Designing a nanobody against a DeoR family transcriptional regulator

The target, a DeoR family transcriptional regulator from Enterobacteriaceae: MAKPSTSLLKRRLDIAEIVRKNGEIKVDDLAEMLAVSGVTIRNDLNYLEQQGYLKRSFGVAIYTAQAGAPV

The starting nanobody binder, numbered sequentially along its chain: QVQLVESGGGLVQAGGSLRLSCAASGYTDSIDWVGWFRQAPGKEREGVAAMIISYGIPLYADSVKGRFTISRDKGKNTVYLQMDSLKPEDTATYYCAARLVDGDDADDLQWGQGTQVTVSS

The predicted pose of the binder on its target:
Amino acid sequence: MAKPSTSLLKRRLDIAEIVRKNGEIKVDDLAEMLAVSGVTIRNDLNYLEQQGYLKRSFGVAIYTAQAGAPV
Amino acid sequence: QVQLVESGGGLVQAGGSLRLSCAASGYTDSIDWVGWFRQAPGKEREGVAAMIISYGIPLYADSVKGRFTISRDKGKNTVYLQMDSLKPEDTATYYCAARLVDGDDADDLQWGQGTQVTVSS
């Protein structure tokens, strides 16, 4: 099977895993790790923050999600 | 080892609805997230919706937000994709995929066989 292309959703899932495993991480380090622009990483982090998965503060993404009941 | 089986695809007119199912078996407690991806002819596979299982938090592609809803039945190890207000542009083969918590590579996913969704005008 051909490897699926990078997509917005897949990238956001990867970010979620990285932030969870690190607890907190600099936004610039995330952009470098994923080889994306600062605009791209900030848009992804805004989406995840709106969902309650993390919080952005002073150039850092901080894991804040709590386990929820399955839907 | 996890196995994924999709079902629920079919032919539907624009504006219609379908519900896809992804049944998981095997070591399902090892699943980090389950998601839906799609691939139309001549296009690259793209993510549609996913659920991070431990958090119950759904994520959606912008193109389907507000029209598609991902949900889970933990008792049956099944993830659903409710697709409403379908458009011809949604025509694709839909694949279920799972990321395992013990995976060493972020791109190392477990994939289902796919189910065809065709939306006619």
């Amino acid at each position: 099977m051909a490897k699926p292309s990078t997509s917005l959703l897949k990238r956001r899932l990867d970010i979620a895993e990285i932030v969870r495993k690190n607890g907190e991480i600099k936004v610039d380090d995330l952009a470098e790790m994923l080889a994306v622009s600062g605009v791209t990483i900030r848009n992804d982090l805004n989406y995840l923050e709106q969902q309650g998965y993390l919080k952005r503060s002073f150039g850092v993404a901080i894991y804040t999600a709590q386990a929820g009941a399955p839907v | 080892q996890v196995q994924l089986v999709e079902s629920g695809g079919g032919l539907v007119q624009a504006g219609g609805s379908l519900r896809l199912s992804c049944a998981a078996s095997g070591y399902t407690d090892s699943i980090d997230w389950v998601g839906w991806f799609r691939q139309a002819p001549g296009k690259e596979r793209e993510g549609v919706a996913a659920m991070i299982i431990s958090y119950g938090i759904p994520l959606y592609a912008d193109s389907v937000k507000g029209r598609f809803t991902i949900s889970r039945d933990k008792g049956k190890n099944t993830v659903y994709l409710q697709m409403d207000s379908l458009k011809p542009e949604d025509t694709a083969t839909y694949y279920c995929a799972a990321r395992l918590v013990d995976g060493d590579d972020a791109d190392d996913l477990q994939w289902g066989q796919g189910t065809q969704v065709t939306v006619s005008s």

All structures and binding outcomes here come from computation, and none has been measured.

1. Problem: The binder's CDR3 changes alanine 106 to glutamine, aspartate 107 to glutamate and leucine 109 to aspartate. The old residues meet target Lys10 through a backbone hydrogen bond, a salt bridge and packing, respectively. Is the mutant less effective at binding? Solution: No, it is predicted to be about equally effective, so the starting design remains the template for further mutations. The mutant's pose is uncertain, but these three side chains appear replaceable.

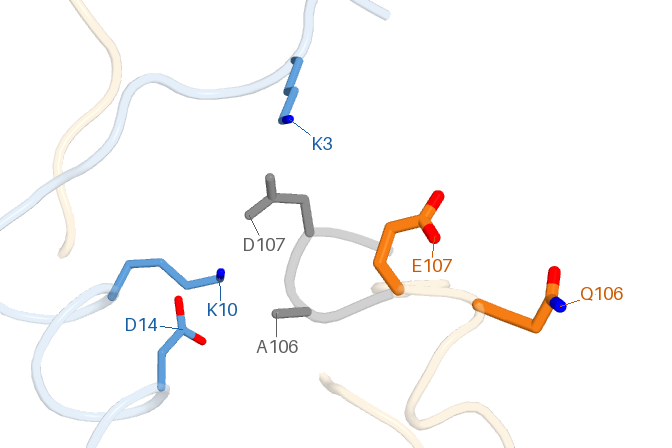
Alanine 106 to glutamine and aspartate 107 to glutamate, overlaid on the template's pose, with old side chains gray, new ones orange and target Lys3, Lys10 and Asp14 blue. The close-ups each come from a single predicted structure, whose polar contacts are dashed; the description keeps to bonds found in a majority of the models.

2. Problem: CDR2 changes isoleucine 57 to leucine and leucine 59 to valine. Ile57 rests on target Tyr53, and Leu59 on target Leu9, Arg12, Leu13 and Tyr47. Would we regret ordering this mutant? Solution: Not really; predicted binding hardly changes, and the template stays. The new contacts cannot be placed reliably, though this largely hydrophobic patch may accept similar aliphatic residues.

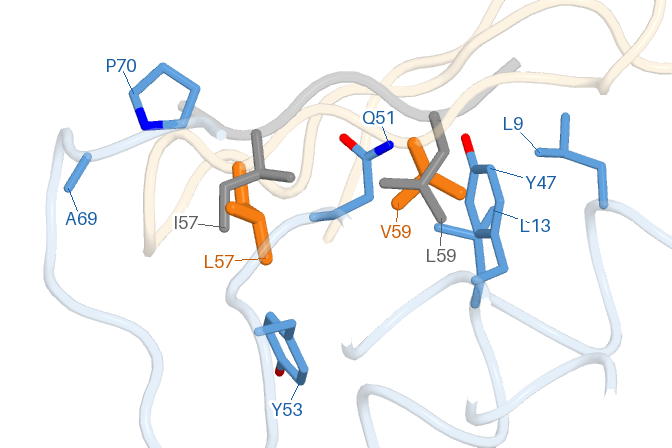
Isoleucine 57 to leucine and leucine 59 to valine, with target Leu9, Leu13, Tyr47 and Tyr53.

3. Problem: CDR2 changes isoleucine 52 to tyrosine, serine 54 to glutamine and leucine 59 to tryptophan. Ile52 contacts target Leu13 and Tyr53, Ser54 grazes target Ala67 and Gly68, and Leu59 covers the hydrophobic patch. Does this strengthen the binder's hold? Solution: No, modelled binding gets weaker. No dependable pose emerges; two large rings may crowd the area around target Leu13.

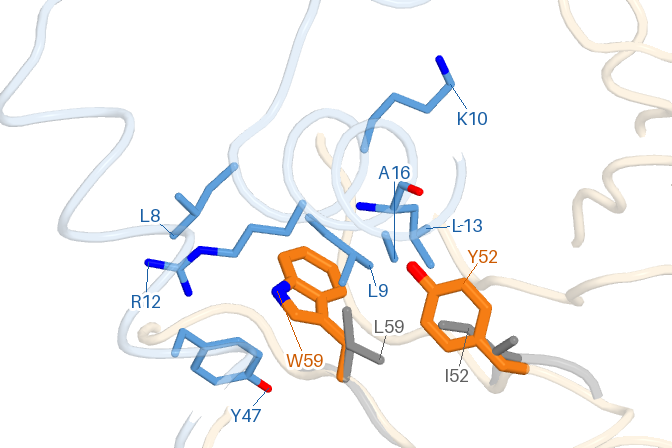
Isoleucine 52 to tyrosine and leucine 59 to tryptophan, overlaid on the template's pose, with target Leu9, Leu13 and Tyr47.

4. Problem: The binder changes tyrosine 55 to phenylalanine, leucine 59 to alanine and leucine 109 to asparagine. Tyr55, in CDR2, lies against target Tyr53, Tyr63 and Ala65, Leu59 against the patch, and Leu109 against target Lys10. Would binding get stronger? Solution: No, it is expected to weaken instead. The geometry is unresolved, but alanine plausibly covers too little of the patch.

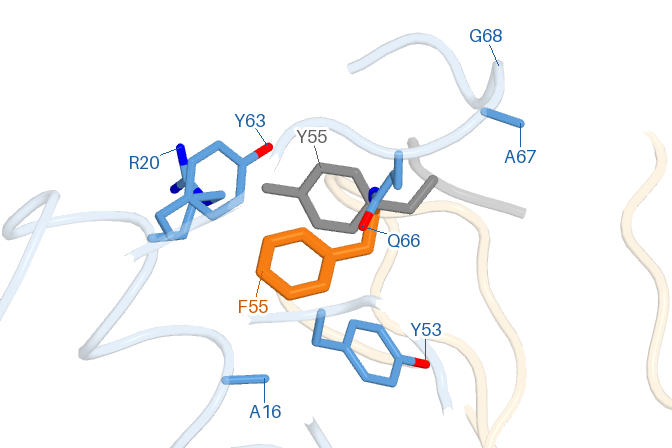
Tyrosine 55 to phenylalanine, with target Tyr53, Tyr63 and Gln66.

5. Problem: The binder changes aspartate 32 to threonine, alanine 106 to proline and aspartate 107 to asparagine. Asp32, in CDR1, pairs with target Arg20 but sits near the like-charged target Glu17; the other two bond to target Lys10. Is this an upgrade? Solution: No, it is a predicted sideways move. Thr32 and Pro106 only brush the target, while Asn107 hydrogen-bonds to Lys10. CDR2 gains contacts with target Tyr53, perhaps offsetting losses that include binder Arg99's salt bridge to Glu17.

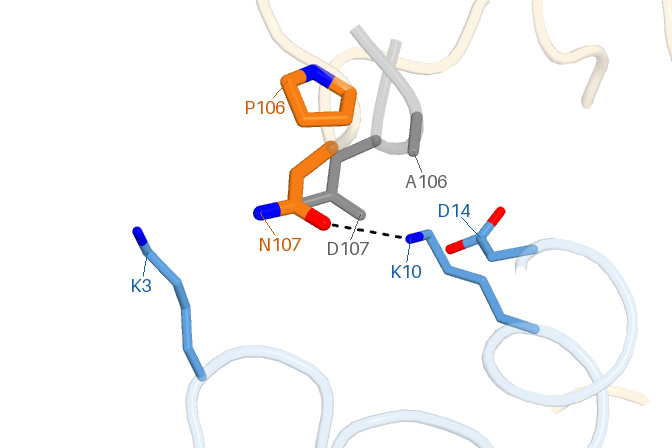
Alanine 106 to proline and aspartate 107 to asparagine, with target Lys3, Lys10 and Asp14.

6. Problem: CDR3 changes arginine 99 to isoleucine and leucine 109 to isoleucine. Arg99 forms a salt bridge with target Glu17, close to target Lys21, and Leu109 touches target Lys10. Does stronger binding result? Solution: No, computed binding weakens. The pose is uncertain. Removing the positive charge facing Glu17 is a plausible cause, although neither mutation is tested alone.

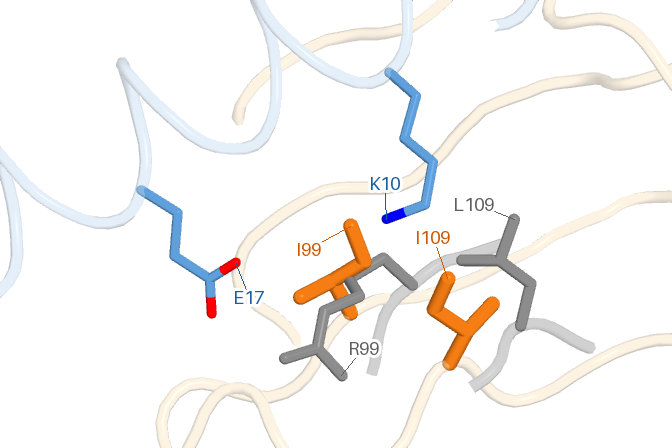
Arginine 99 to isoleucine and leucine 109 to isoleucine, with target Lys10 and Glu17.

7. Problem: The binder changes alanine 50 to isoleucine and leucine 109 to tryptophan. Ala50, in CDR2, sits against target Leu9 and Leu13, and Leu109 against target Lys10. Does this make the binder less effective? Solution: Yes, it is predicted to bind less effectively. There is no reliable structure to inspect, but either larger side chain could hold the two surfaces apart.

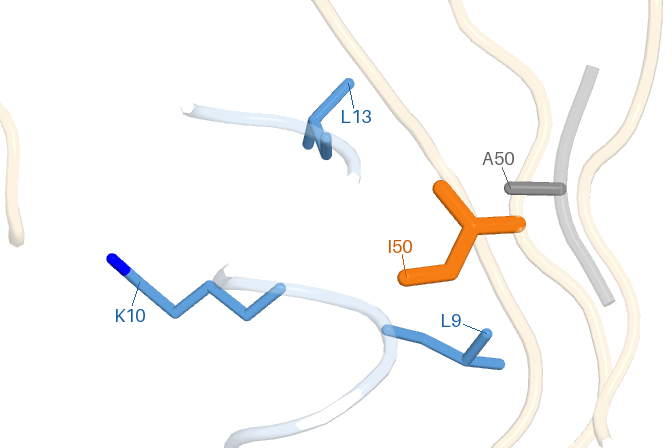
Alanine 50 to isoleucine, with target Leu9, Lys10 and Leu13.

8. Problem: CDR2 changes isoleucine 52 to methionine and leucine 59 to methionine. Both old residues lie on the patch around target Leu13. Would ordering this mutant be a cause for regret? Solution: Not really; modelled binding is about the same, and the template stays. Met52 touches target Ala16 and Tyr53, while Met59 keeps leucine's partners and adds target Leu48 and Tyr53. Flexible methionine seems to fit, though binder Tyr60 loses its backbone hydrogen bond to target Tyr47, which may cancel any gain.

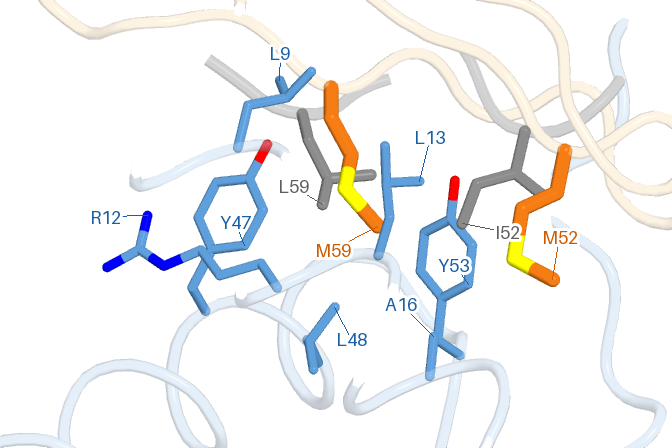
Isoleucine 52 to methionine and leucine 59 to methionine, with target Leu13, Ala16, Leu48 and Tyr53.

9. Problem: The binder changes tryptophan 33 to isoleucine, tyrosine 55 to asparagine and leucine 59 to arginine. Trp33, in CDR1, and Leu59 both touch target Leu13, while Tyr55 meets target Tyr53, Tyr63 and Ala65. Does the binder's hold tighten? Solution: No, predicted binding gets weaker. With no trustworthy pose, one can only infer that removing two rings and putting a charge on the patch spoils hydrophobic packing.

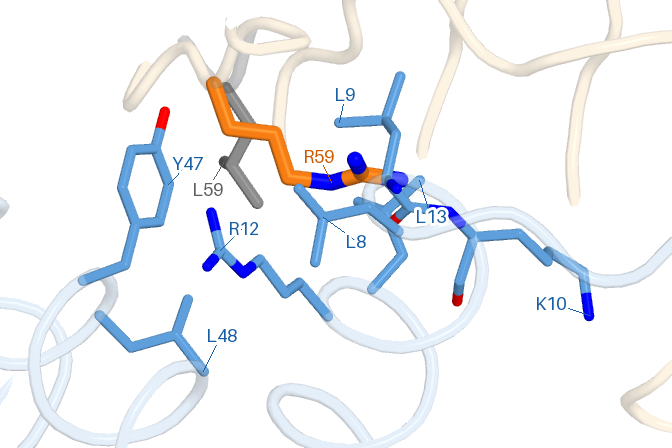
Leucine 59 to arginine, overlaid on the template's pose, with target Leu9, Arg12, Leu13 and Tyr47.

10. Problem: CDR2 changes alanine 50 to valine and isoleucine 57 to glutamate. Ala50 contacts target Leu9 and Leu13, and Ile57 contacts target Tyr53. Would a binder carrying both bind more strongly? Solution: No, binding is expected to weaken. The new contacts are unclear. Position 50 may lack room for branching, or glutamate may be a poor partner for the aromatic ring.

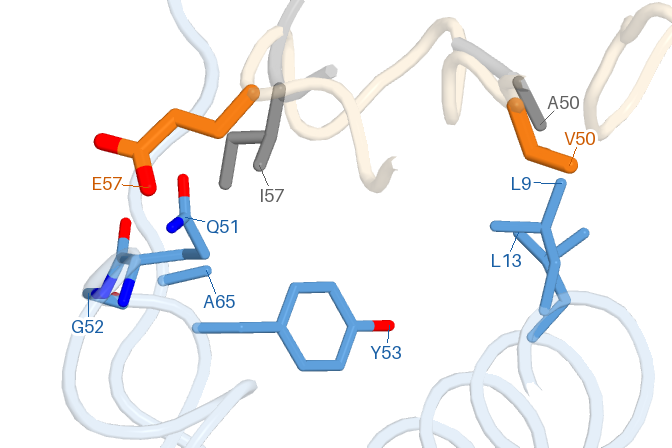
Alanine 50 to valine and isoleucine 57 to glutamate, overlaid on the template's pose, with target Leu9, Leu13 and Tyr53.

11. Problem: The binder changes tyrosine 55 to valine and aspartate 107 to tyrosine. Tyr55 leans on target Tyr53, Tyr63 and Ala65, and Asp107 pairs with target Lys10. Is this an upgrade over the template? Solution: Yes, it is a large predicted upgrade and becomes the template. Val55 fits against target Tyr53, Ala65 and Gln66, whereas Tyr107 finds no stable partner. Binder Pro58 gains a backbone hydrogen bond to target Gln51, and binder Leu59 reaches target Leu48. Compact valine may let CDR2 settle better, but the two mutations cannot be credited separately.

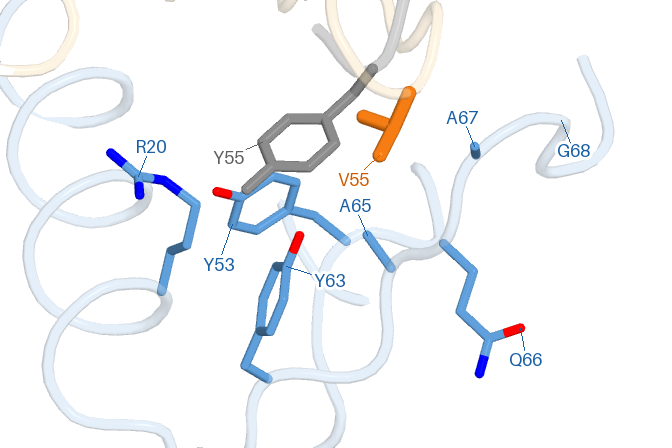
Tyrosine 55 to valine, with target Tyr53, Tyr63, Ala65 and Gln66.

12. Problem: CDR3 changes arginine 99 to lysine, replacing the salt-bridge partner of target Glu17. Does this bring stronger binding? Solution: No; computed binding roughly matches the template, which keeps arginine. Lys99 makes the same salt bridge, suggesting that either positive side chain serves.

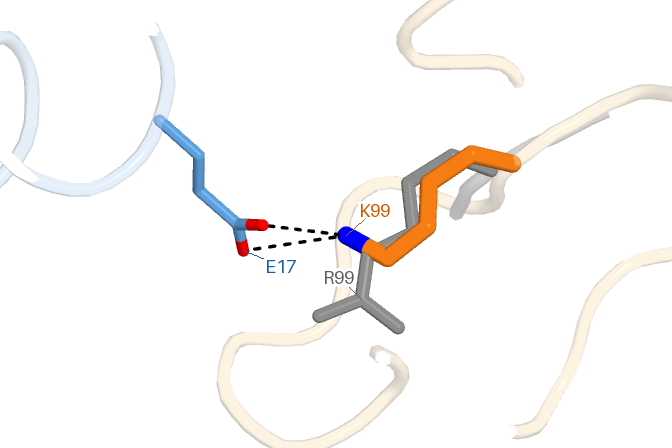
Arginine 99 to lysine, with target Glu17.

13. Problem: CDR2 changes proline 58 to threonine. Pro58 has a backbone hydrogen bond to target Gln51. Does the mutation render the binder less effective? Solution: No, it is predicted to bind more effectively, and this mutant becomes the template. Thr58 only skims target Tyr47 and Gln51. Binder Glu44 now touches target Thr6, while binder Leu59 leaves target Leu48. These contacts do not readily explain the gain; removing proline may relax the backbone.

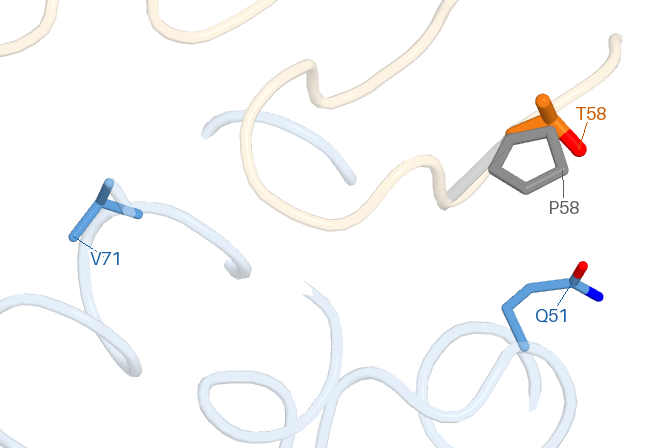
Proline 58 to threonine, with target Gln51 and Val71.

14. Problem: The binder changes valine 55 to glutamate and, in CDR3, glycine 103 to histidine and alanine 106 to glutamine. Val55 contacts target Tyr53 and Ala65, Gly103 grazes target Glu17 and Lys21, and Ala106 grazes target Lys10. Would we regret this order? Solution: Probably; predicted binding gets worse. Glu55 keeps valine's partners and hydrogen-bonds to target Tyr63, but His103 and Gln106 make no lasting contact, and binder Glu44 loses a hydrogen bond to target Thr6. Partly burying a charge may cost more than the new bond returns.

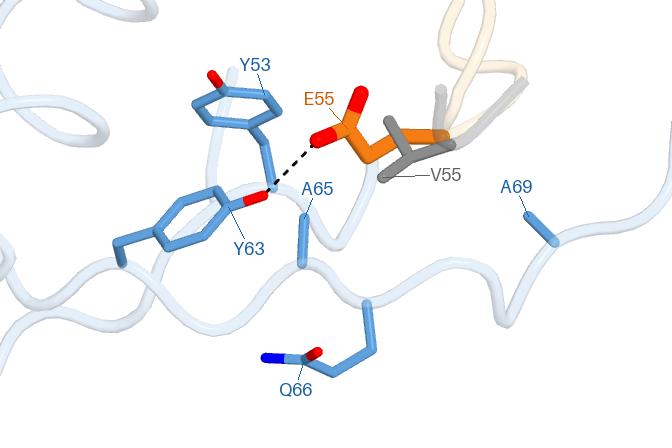
Valine 55 to glutamate, with target Tyr53, Tyr63 and Ala65.

15. Problem: The binder changes tryptophan 33 to tyrosine and valine 101 to glutamate. Trp33 presses against target Lys10 and Leu13, while Val101, in CDR3, just reaches target Arg20 and Lys21. Does this strengthen the hold? Solution: No, modelled binding gets far weaker, and no clear pose remains. Tryptophan's broad ring may be hard to replace on this helix, as mutant 9 also suggests, though Glu101 could share the blame.

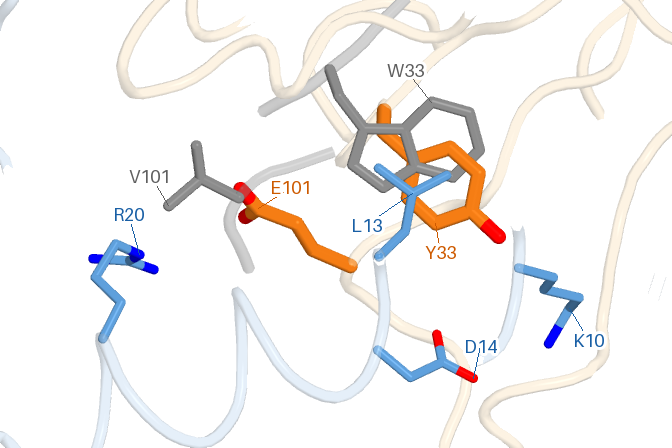
Tryptophan 33 to tyrosine and valine 101 to glutamate, with target Lys10, Leu13, Asp14 and Arg20.

16. Problem: The binder changes leucine 59 to phenylalanine and aspartate 104 to threonine. Leu59 touches target Leu9, Leu13 and Tyr47; Asp104, in CDR3, has no regular partner. Would binding get stronger? Solution: No, it is predicted to weaken instead. Phe59 adds target Leu48 and Thr104 stays unengaged, but binder Ile52 loses target Leu13 and binder Glu44 loses target Thr6. The rigid ring may shift the surrounding packing.

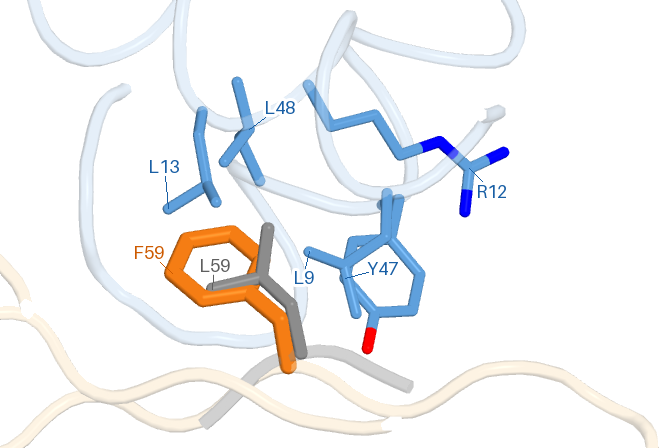
Leucine 59 to phenylalanine, with target Leu9, Leu13, Tyr47 and Leu48.

17. Problem: The binder changes aspartate 32 to isoleucine, glycine 56 to aspartate and leucine 109 to proline. Asp32 pairs with target Arg20 beside target Glu17, Gly56 in CDR2 has no consistent contact, and Leu109 meets target Lys10. Is this an upgrade? Solution: Yes, it is a predicted upgrade and becomes the template. Ile32 lightly touches Glu17 and Arg20, Asp56 stays free, and Pro109 still meets Lys10. Binder Tyr107 gains a backbone hydrogen bond to Lys10 and lies against target Glu17 and Ile18. Less repulsion near Glu17 and a reshaped CDR3 could both contribute.

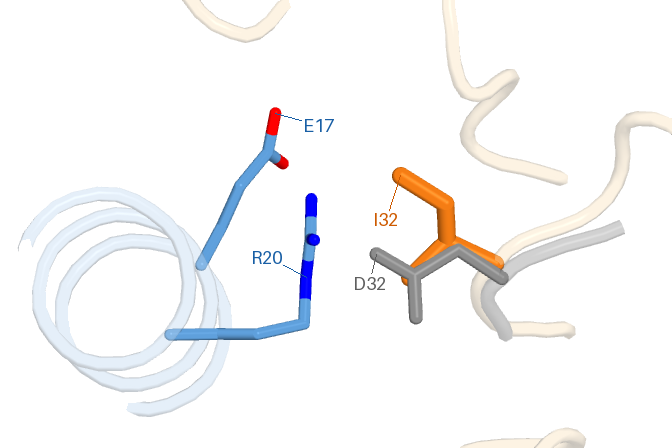
Aspartate 32 to isoleucine, with target Glu17 and Arg20.

18. Problem: The binder changes isoleucine 32 to aspartate, valine 55 to phenylalanine and tyrosine 107 to glutamate. Ile32 brushes target Glu17 and Arg20, Val55 contacts target Tyr53, Ala65 and Gln66, and Tyr107 spans target Lys10, Asp14, Glu17 and Ile18. Does stronger binding result? Solution: No, computed binding weakens greatly. Asp32 regains its salt bridge to Arg20 and Phe55 meets target Tyr53 and Tyr63, but Glu107 has no stable contact and binder Pro109 leaves Lys10. A likely contributor is trading a well-packed ring for a negative charge beside two acidic target residues.

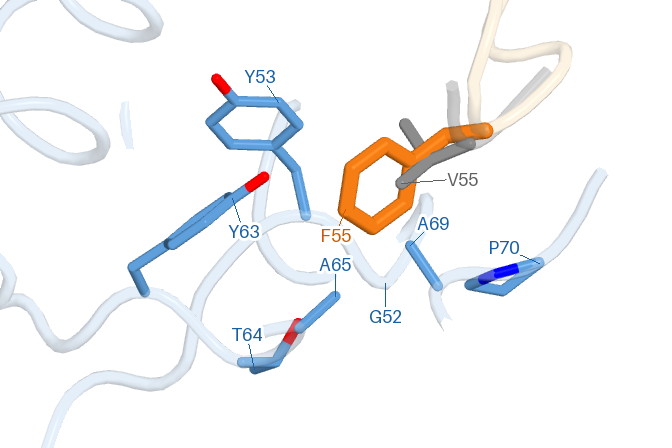
Valine 55 to phenylalanine, with the template overlaid on the mutant's pose beside target Tyr53, Tyr63 and Ala65.

The best design is mutant 17, predicted to bind far better than the start: QVQLVESGGGLVQAGGSLRLSCAASGYTDSIIWVGWFRQAPGKEREGVAAMIISVDITLYADSVKGRFTISRDKGKNTVYLQMDSLKPEDTATYYCAARLVDGDDAYDPQWGQGTQVTVSS

It carries aspartate 32 to isoleucine, tyrosine 55 to valine, glycine 56 to aspartate, proline 58 to threonine, aspartate 107 to tyrosine and leucine 109 to proline, and its interface is modelled with confidence.

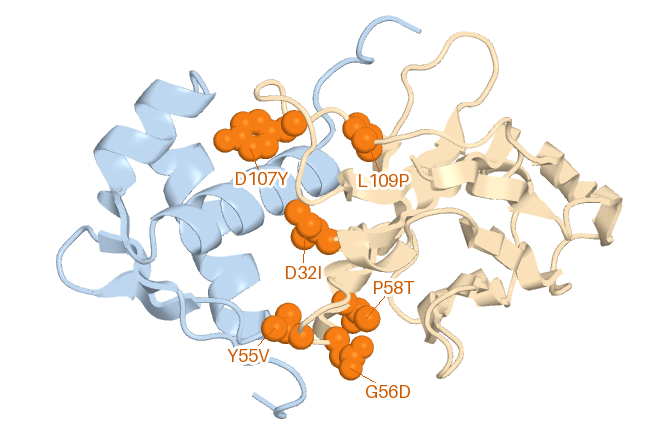
The final complex, with the target pale blue, the binder pale orange and side chains that differ from the start as orange spheres.

The predictions favor a closely fitted hydrophobic surface over target Leu9, Leu13, Tyr47 and Tyr53. On the binder, that means broad Trp33, small Ala50, compact Val55 and medium-sized, nonaromatic hydrophobic residues at 52, 57 and 59. Threonine is preferred to proline at 58, the only gain traced to a single mutation. In the binder's framework, Gly47 and Tyr60 make backbone hydrogen bonds to target Ser7 and Tyr47, respectively.

Along the target's charged helix, the predictions favor a positive residue at binder position 99 facing target Glu17, and a tyrosine at 107 lying across target Asp14, Glu17 and Ile18. Target Lys10 appears well served by packing from binder Trp33, Phe37 and Pro109, without a salt bridge. Judging from combined mutations, the binder changes to avoid are replacing Trp33, enlarging Ala50, removing the charge at 99, placing a ring, a charge or alanine at 59, and putting acidic residues at 55 or 57, or back at 32 and 107 once Tyr107 is seated.